Designing a nanobody against a four-helix bundle copper-binding protein

The target is a four-helix bundle copper-binding protein from Bacteroidota.

Target sequence: MKNSAMIEACLACFAACEMCATECIKMISADHLRCIALCRDCAEICALCIKLEQRDSEFSHDVMQLCVESCTACAAECEKFAAHHDHCRECAEVCRKCASECQAA

Starting nanobody (VHH): QVQLVESGGGLVQPGGSLRLSCAASGSISSIIYAGWYRQAPGEQRESVASMVSPELTYYADSVKGRFTISRDNAKNTVALQMNSLKPEDTAVYYCHALASSGGRYRRYWGQGTQVTVSS

Predicted complex (target, then binder):
């Protein structure tokens, strides 16, 4: 099936973003508010991307483009904290991979 | 301390079935993501199947339609039902999870279980 790499990347991205949002919430710091919001949004968009691609939806390509945007923004925000927080570094890496796979699909 | 332990591997004829199971030892409070990887001799480890929920799953093209991943959240176990097995499915299968223990999320790997499909 086409797009297996995209589906795998989106699933990994969903999981990494859920973890990152949860860990960032525990830090109880206003500095991480944007990271939390972007991780939560990115996770939802990745899930939608998986569901629509598996249904052969006519909107799958449009959601992949949105996924590129959300993963790119999420990665950039998480990179601000990557030196001190492993969950942010990992999330950024996974989001960059996901954006790349969605763009290539 | 958390360890993932696989079971259910073994020798089976082509066309046969096996069910792999993965259980966590120690305390686990939640699992975000779990999956199965495999590695044949001389090859790189590859992702076989993974899931977050019944609606969010991934299967490699080579196993789609033949393998089914599932979770039992009450027991914190993950299973892989493998049907219509082929010689090319021969590999060591590893359980993988992103899970919380002691209030922190970490990635865990099992030690692996051998699956051999041979006449």

The site is largely helical, with a hydrophobic patch around target Leu11, Phe14, Ala15 and Met19, bordered by charged residues such as Glu8, Lys51 and Glu90. Numbering is sequential along each chain, without antibody conventions. All structures and binding effects here are computed, not observed. Each candidate mutates the baseline, the best binder so far.

Candidate 1. Val52Thr+Glu55Arg+Leu98Ile changes the binder's CDR2 and CDR3 loops. Val52 contacts target Leu11 and Phe14, Glu55 forms a salt bridge with Lys51, and Leu98 meets Ala15 and Met19. All told, the variant is predicted to bind far more weakly. No reliable complex emerges. Arginine may repel Lys51, and threonine adds polarity to a hydrophobic contact, but neither is tested alone.

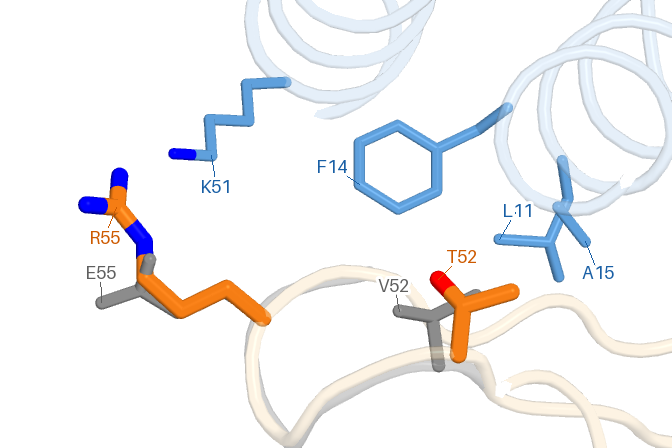
Val52Thr and Glu55Arg on the baseline pose near target Leu11, Phe14 and Lys51, with old side chains gray, new ones orange and target residues blue. Dashes in these pictures mark polar contacts in a single prediction; the description keeps to bonds found in a majority of the models.

Candidate 2. In Ser50Met+Tyr58Met+Gly103Arg, CDR2's Ser50 grazes target Leu11 and Tyr58 covers Ser4, Ile7 and Glu8, while CDR3's Gly103 makes a backbone hydrogen bond to Lys26. Taken together, the mutations appear to strongly disfavor predicted binding. The pose is uncertain; losing the ring or bringing arginine near Lys26 could contribute.

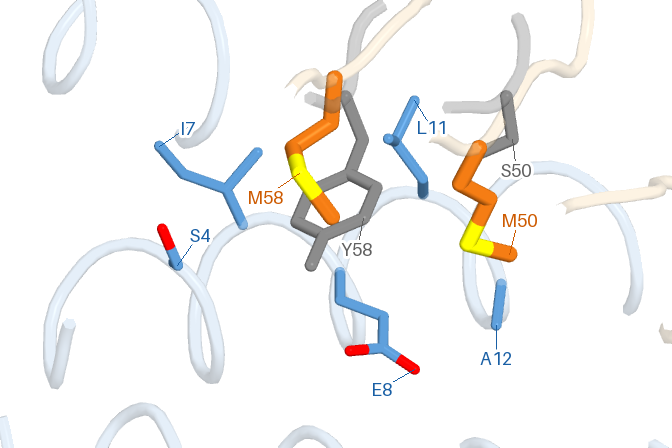
Tyr58Met and Ser50Met near target Ile7, Glu8 and Leu11.

Candidate 3. Leu56Phe+Thr57Ser+Tyr105Asn alters CDR2's Leu56, nestled among target Phe14, Ala47, Ile50 and Lys51, and Thr57, backbone-bonded to Gln54. CDR3's Tyr105 contacts Met19 and Thr22 and makes a backbone hydrogen bond to Glu23. There is reason to expect much weaker binding. No dependable pose results, perhaps partly because asparagine offers Met19 little nonpolar surface.

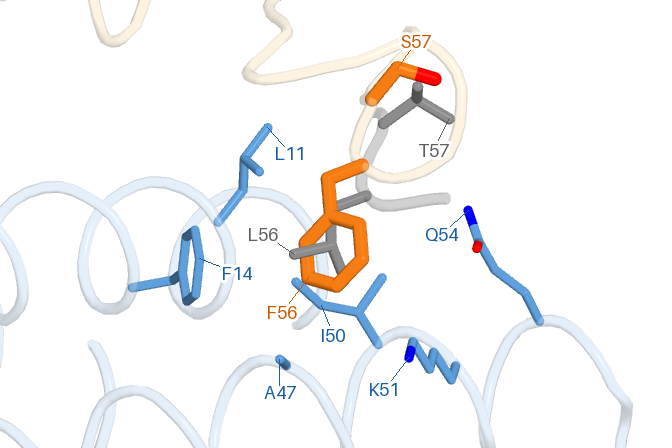
Leu56Phe and Thr57Ser near target Phe14, Ile50 and Gln54.

Candidate 4. Tyr33Lys+Val52Ile+Tyr58Ala replaces CDR1's Tyr33, which meets target Leu11 and Ala15, along with Val52 and Tyr58. Compared with the baseline, it produces far looser predicted binding. Lys33 and Ile52 keep the same partners, but Ala58 only skims the helix. Lost ring surface and a charge against hydrophobic residues are both plausible costs.

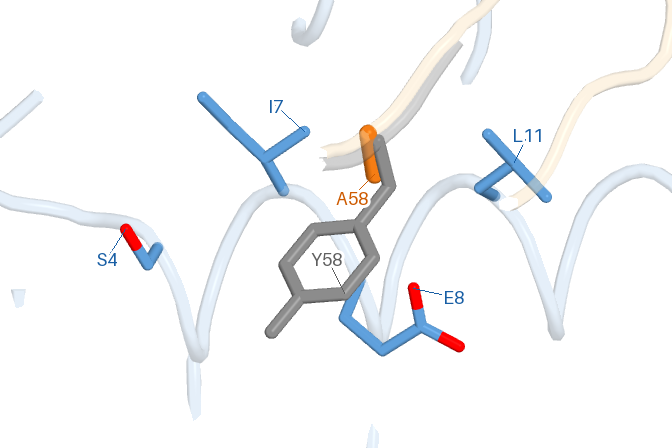
Tyr58Ala near target Ser4, Ile7 and Glu8.

Candidate 5. Leu56Glu+Tyr58Trp changes the CDR2 residues facing target Phe14 and Ile7, respectively. The variant's predicted affinity decreases sharply. It cannot be placed reliably, and a carboxylate in leucine's hydrophobic niche is a likely liability.

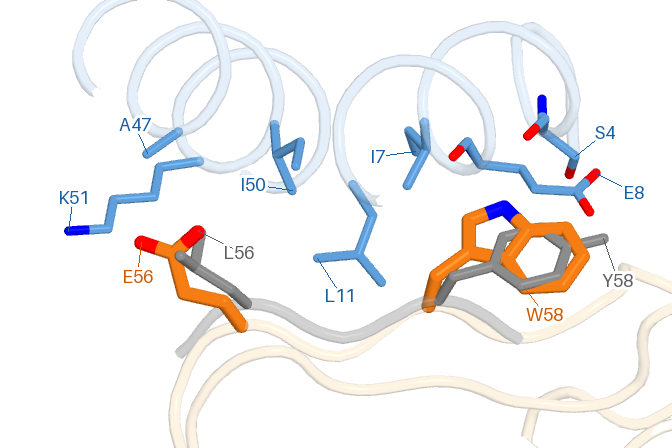
Leu56Glu and Tyr58Trp on the baseline pose near target Ile7, Ile50 and Lys51.

Candidate 6. Ile32Tyr+Tyr33Val+Tyr105Phe changes CDR1's Ile32, which contacts target Ala15, Glu18 and Met19, plus Tyr33 over Leu11 and Tyr105 beside Met19. All told, the variant is predicted to bind more strongly, and becomes the baseline. The pose shifts: Tyr32 keeps isoleucine's partners, Val33 recedes, and Phe105 covers Ala15, Ala16 and Met19, with a backbone hydrogen bond to Glu90. Binder framework residues Tyr37 and Ser47 now reach target Glu8. The new seating may explain the gain, which belongs to the whole set.

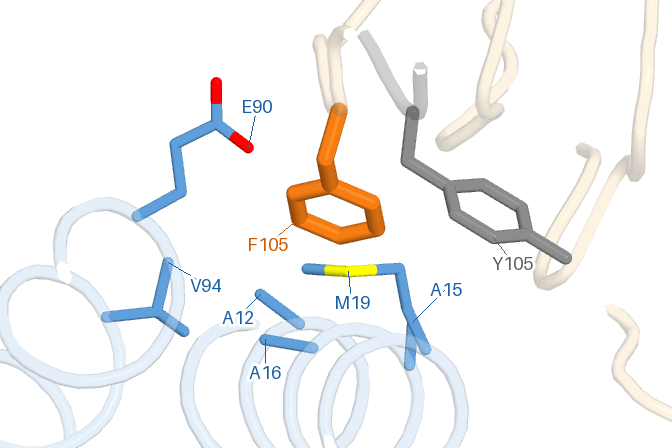
Tyr105Phe near target Ala16, Met19 and Glu90, with the old binder laid onto the new pose.

Candidate 7. Ser50Lys+Tyr59Trp alters CDR2 residues with faint contacts, Ser50 to target Glu8 and Leu11, Tyr59 to Met1 and Gln54. Taken as a pair, they appear to strongly disfavor predicted binding. Lys50 forms a salt bridge with Glu8, yet binder Ser47 loses its packing there. Crowding may outweigh the charge pairing.

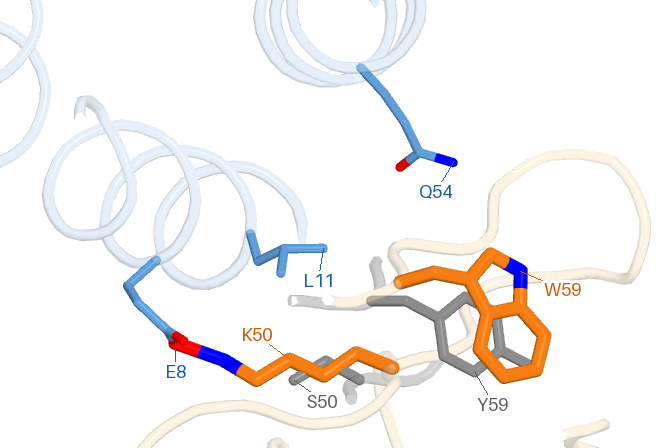
Ser50Lys and Tyr59Trp near target Glu8, Leu11 and Gln54.

Candidate 8. Leu98Trp enlarges a CDR3 residue now facing target Ala12 and Ala15. There is reason to expect stronger binding, so it joins the baseline. Trp98 keeps both partners, and binder Val33 settles against target Leu11. Small alanines probably leave room for a broad ring to fill.

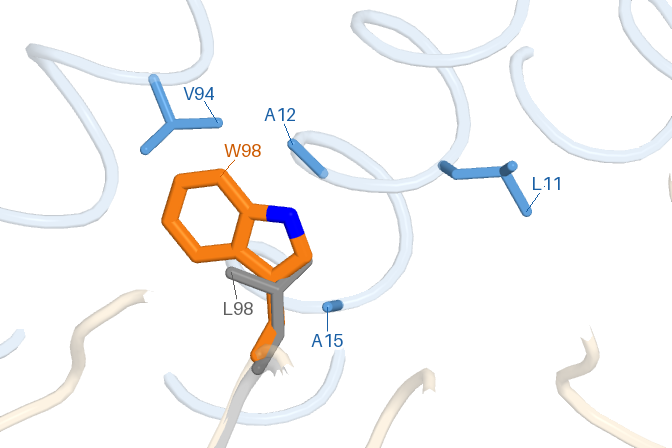
Leu98Trp near target Leu11, Ala12 and Ala15.

Candidate 9. Pro54Glu+Thr57Ile changes CDR2's Pro54, which has no lasting target contact, and Thr57, backbone-bonded to target Gln54. Against the baseline, it produces looser predicted binding. That bond survives, but binder Ser50 loses a hydrogen bond to target Glu8, and binder Leu56 leaves Phe14. The loop may be subtly displaced.

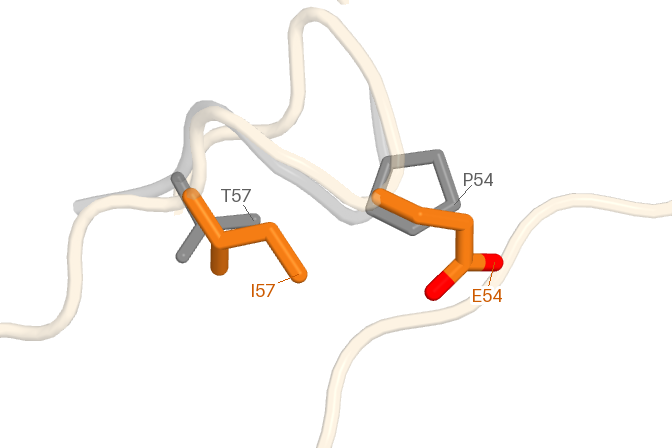
Thr57Ile and Pro54Glu, with no target residue close enough to draw.

Candidate 10. In Tyr58Asp+Ser100Ile+Phe105Met, Tyr58 contacts target Ile7 and Gln54, CDR3's Ser100 brushes Met19, and Phe105 spans Ala15, Ala16, Met19 and Glu90. Predicted affinity decreases steeply. No trustworthy pose remains, possibly because aromatic surface disappears from both loops.

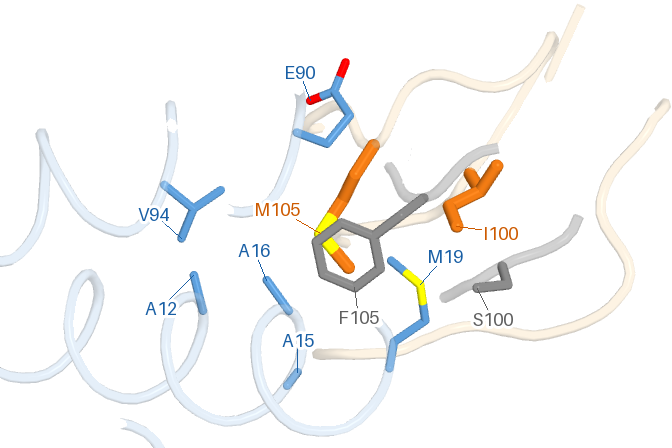
Phe105Met and Ser100Ile near target Ala15, Ala16 and Met19.

Candidate 11. Thr57Ile alone revisits the residue backbone-bonded to target Gln54. All told, the variant is predicted to bind more weakly. Contacts change as in candidate 9, so Pro54Glu is unnecessary for that decline. The backbone bond persists, and the cause remains unclear.

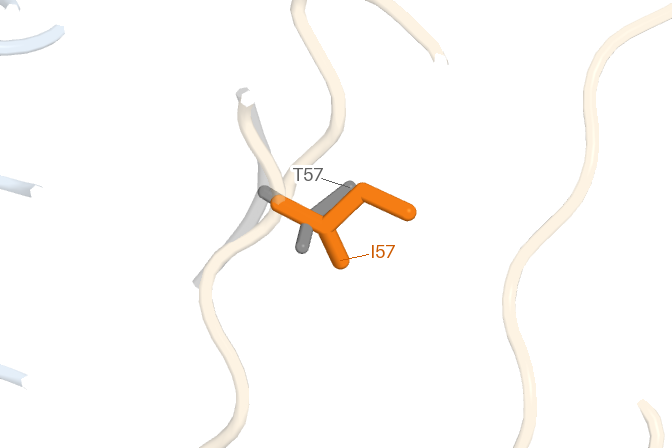
Thr57Ile, with no target residue within drawing range.

Candidate 12. Tyr58Asn+Arg104Gly+Phe105Glu replaces the rings against target Ile7 and Met19, and CDR3's Arg104, which touches Asp86 and forms a salt bridge with Glu90 despite nearby Arg89. Together, these appear to heavily disfavor predicted binding. The pose shifts; Asn58 hydrogen-bonds to Gln54, but Gly104 and Glu105 disengage. Lost CDR3 anchoring probably matters, and glutamate may repel the target's acids.

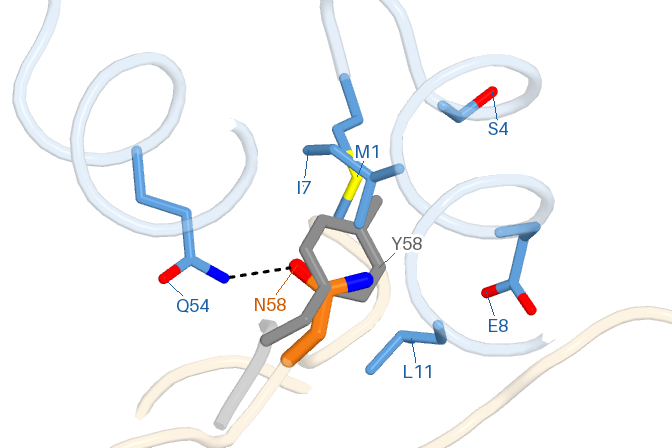
Tyr58Asn near target Ile7 and Gln54.

Candidate 13. Ala99Gly trims a CDR3 residue without sustained target contact. There is reason to expect neither stronger nor weaker binding, and the baseline stands. Gly99 also stays clear. The binder's Ser50 bond to target Glu8 and Leu56 contact with Phe14 vanish here too, so those losses alone hardly explain candidate 11.

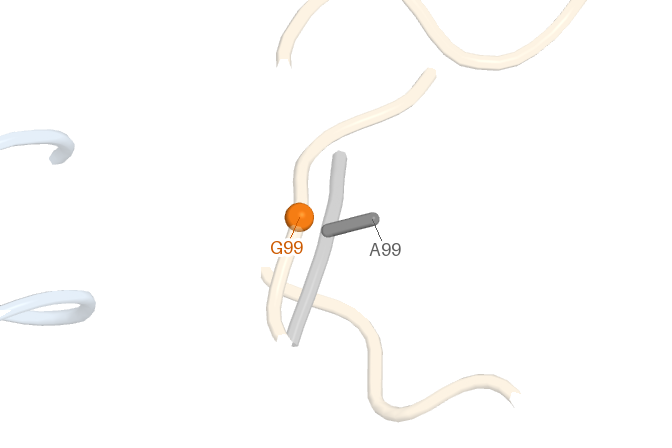
Ala99Gly, with no target residue near enough to show.

Candidate 14. Leu56Glu alone changes the residue among target Phe14, Ala47, Ile50 and Lys51. Compared with the baseline, it produces much looser predicted binding. Glu56 gains a salt bridge to Lys51 but gives up the hydrophobic contacts. An ion pair apparently cannot repay the loss of buried nonpolar surface.

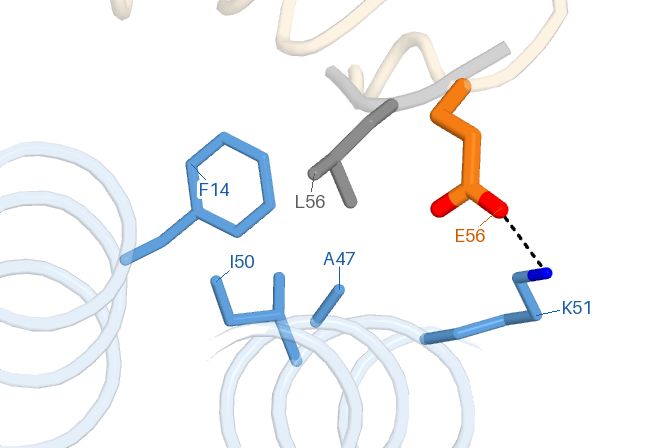
Leu56Glu near target Phe14, Ala47, Ile50 and Lys51.

Candidate 15. Ala34Met+Glu55Asp alters CDR1's Ala34, which lacks a steady target partner, and Glu55, now only grazing target Lys51. Predicted affinity increases, and both mutations enter the baseline. Met34 stays off the interface, Asp55 remains marginal, and some packing elsewhere is lost. The contacts do not explain the gain.

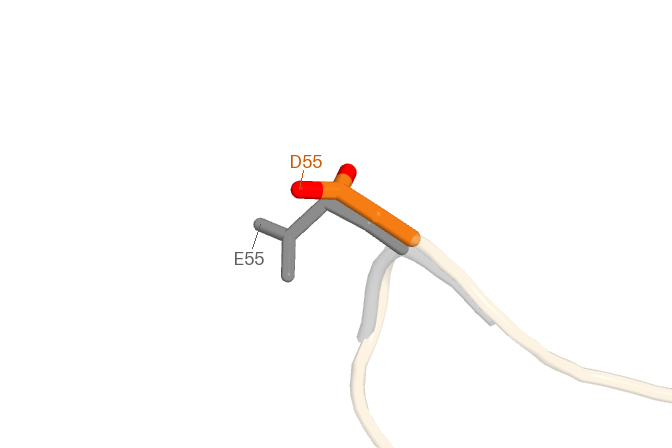
Glu55Asp, with no target residue close enough to draw.

Candidate 16. Arg107Lys changes a CDR3 residue that no longer holds its starting salt bridge to target Glu90. All told, the variant is predicted to bind no differently, and is not kept. Lysine preserves the charge and likewise finds no stable partner.

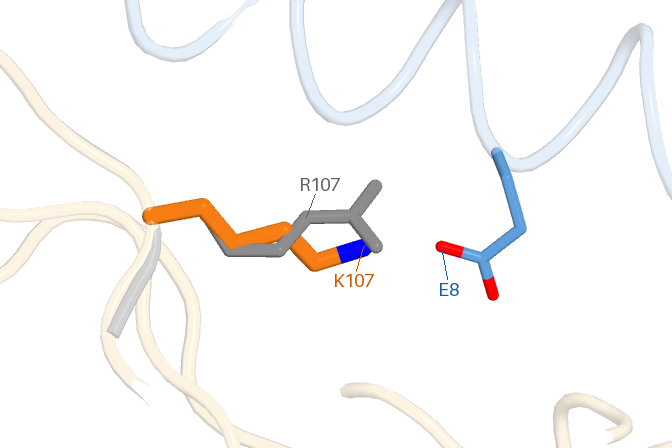
Arg107Lys near target Glu8.

Candidate 17. Tyr32Val+Phe105Tyr changes the rings sharing target Ala15 and Met19. Taken jointly, the mutations appear to strongly disfavor predicted binding. Val32 loses Glu18 and reaches Phe14, while Tyr105 moves toward Thr22, abandoning the alanines and the Glu90 bond. The hydroxyl may suit the alanine patch poorly, though the smaller residue 32 could also be responsible.

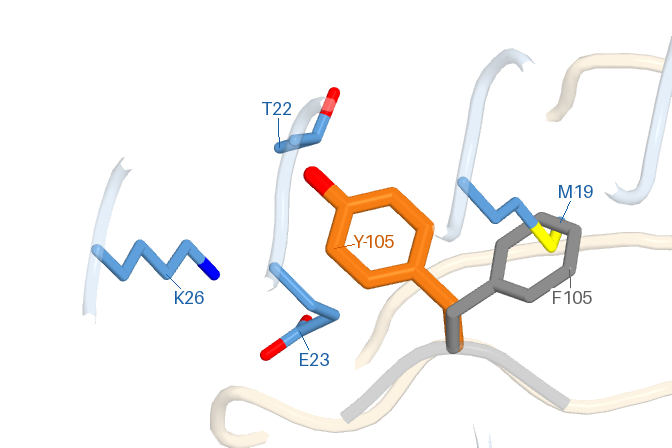
Phe105Tyr near target Met19 and Thr22, with the old binder laid onto the new pose.

Candidate 18. Leu56Phe alone enlarges the side chain between target Phe14, Ala47, Ile50 and Lys51. There is reason to expect weaker binding. Phe56 keeps those partners, but binder Ser47 and Ser50 lose contacts with target Glu8. The ring probably fits less well and nudges CDR2.

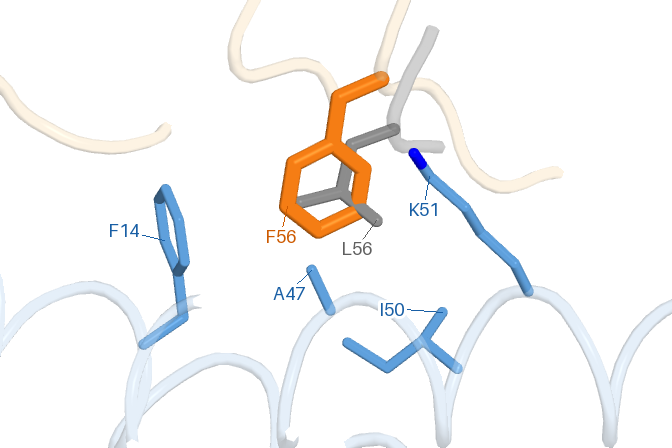
Leu56Phe near target Phe14, Ala47, Ile50 and Lys51.

Candidate 19. Ser53Asp+Thr57Ile changes CDR2's Ser53, which makes no lasting contact, and Thr57, backbone-bonded to target Gln54. Against the baseline, it produces equivalent predicted binding and is not adopted. Asp53 stays unengaged and the bond holds. Isoleucine's earlier cost thus seems to depend on context, either Asp53 or the updated baseline.

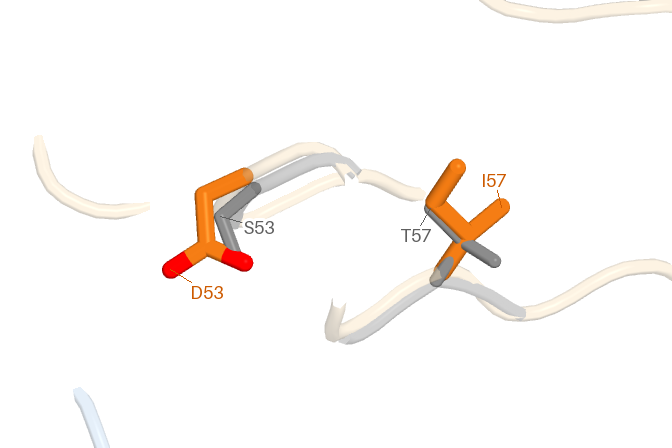
Thr57Ile and Ser53Asp, with no target residue within drawing range.

The best design is candidate 15, carrying Ile32Tyr+Tyr33Val+Ala34Met+Glu55Asp+Leu98Trp+Tyr105Phe. It has a confidently modelled interface and is predicted to bind far better than the start.

Final sequence: QVQLVESGGGLVQPGGSLRLSCAASGSISSIYVMGWYRQAPGEQRESVASMVSPDLTYYADSVKGRFTISRDNAKNTVALQMNSLKPEDTAVYYCHAWASSGGRFRRYWGQGTQVTVSS

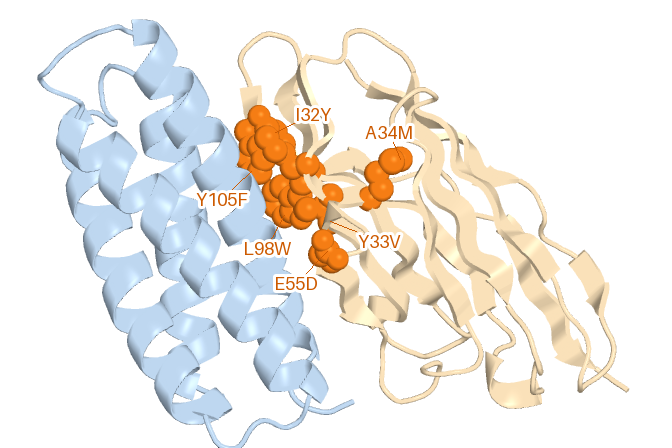
The final complex, target pale blue and binder pale orange, with side chains that differ from the start as orange spheres.

The predictions favor broad rings over the target's Ala12, Ala15, Ala16 and Met19 patch, supplied by binder Trp98, Tyr32 and Phe105, though only Trp98 is tested alone. At binder position 56, beside target Phe14 and Ile50, they favor leucine over a ring or an acid. Binder Tyr58 over target Ile7 seems worth keeping, although its replacements always come with other mutations.

Around this core, binder Tyr37, Ser47 and Ser50 offer hydroxyls to target Glu8, the backbone at binder positions 57 and 59 bonds to target Gln54, and binder Arg104 pairs with target Asp86 and Glu90. The predictions argue against stripping the interface of its rings, crowding target Glu8, or trading hydrophobic contact for a salt bridge.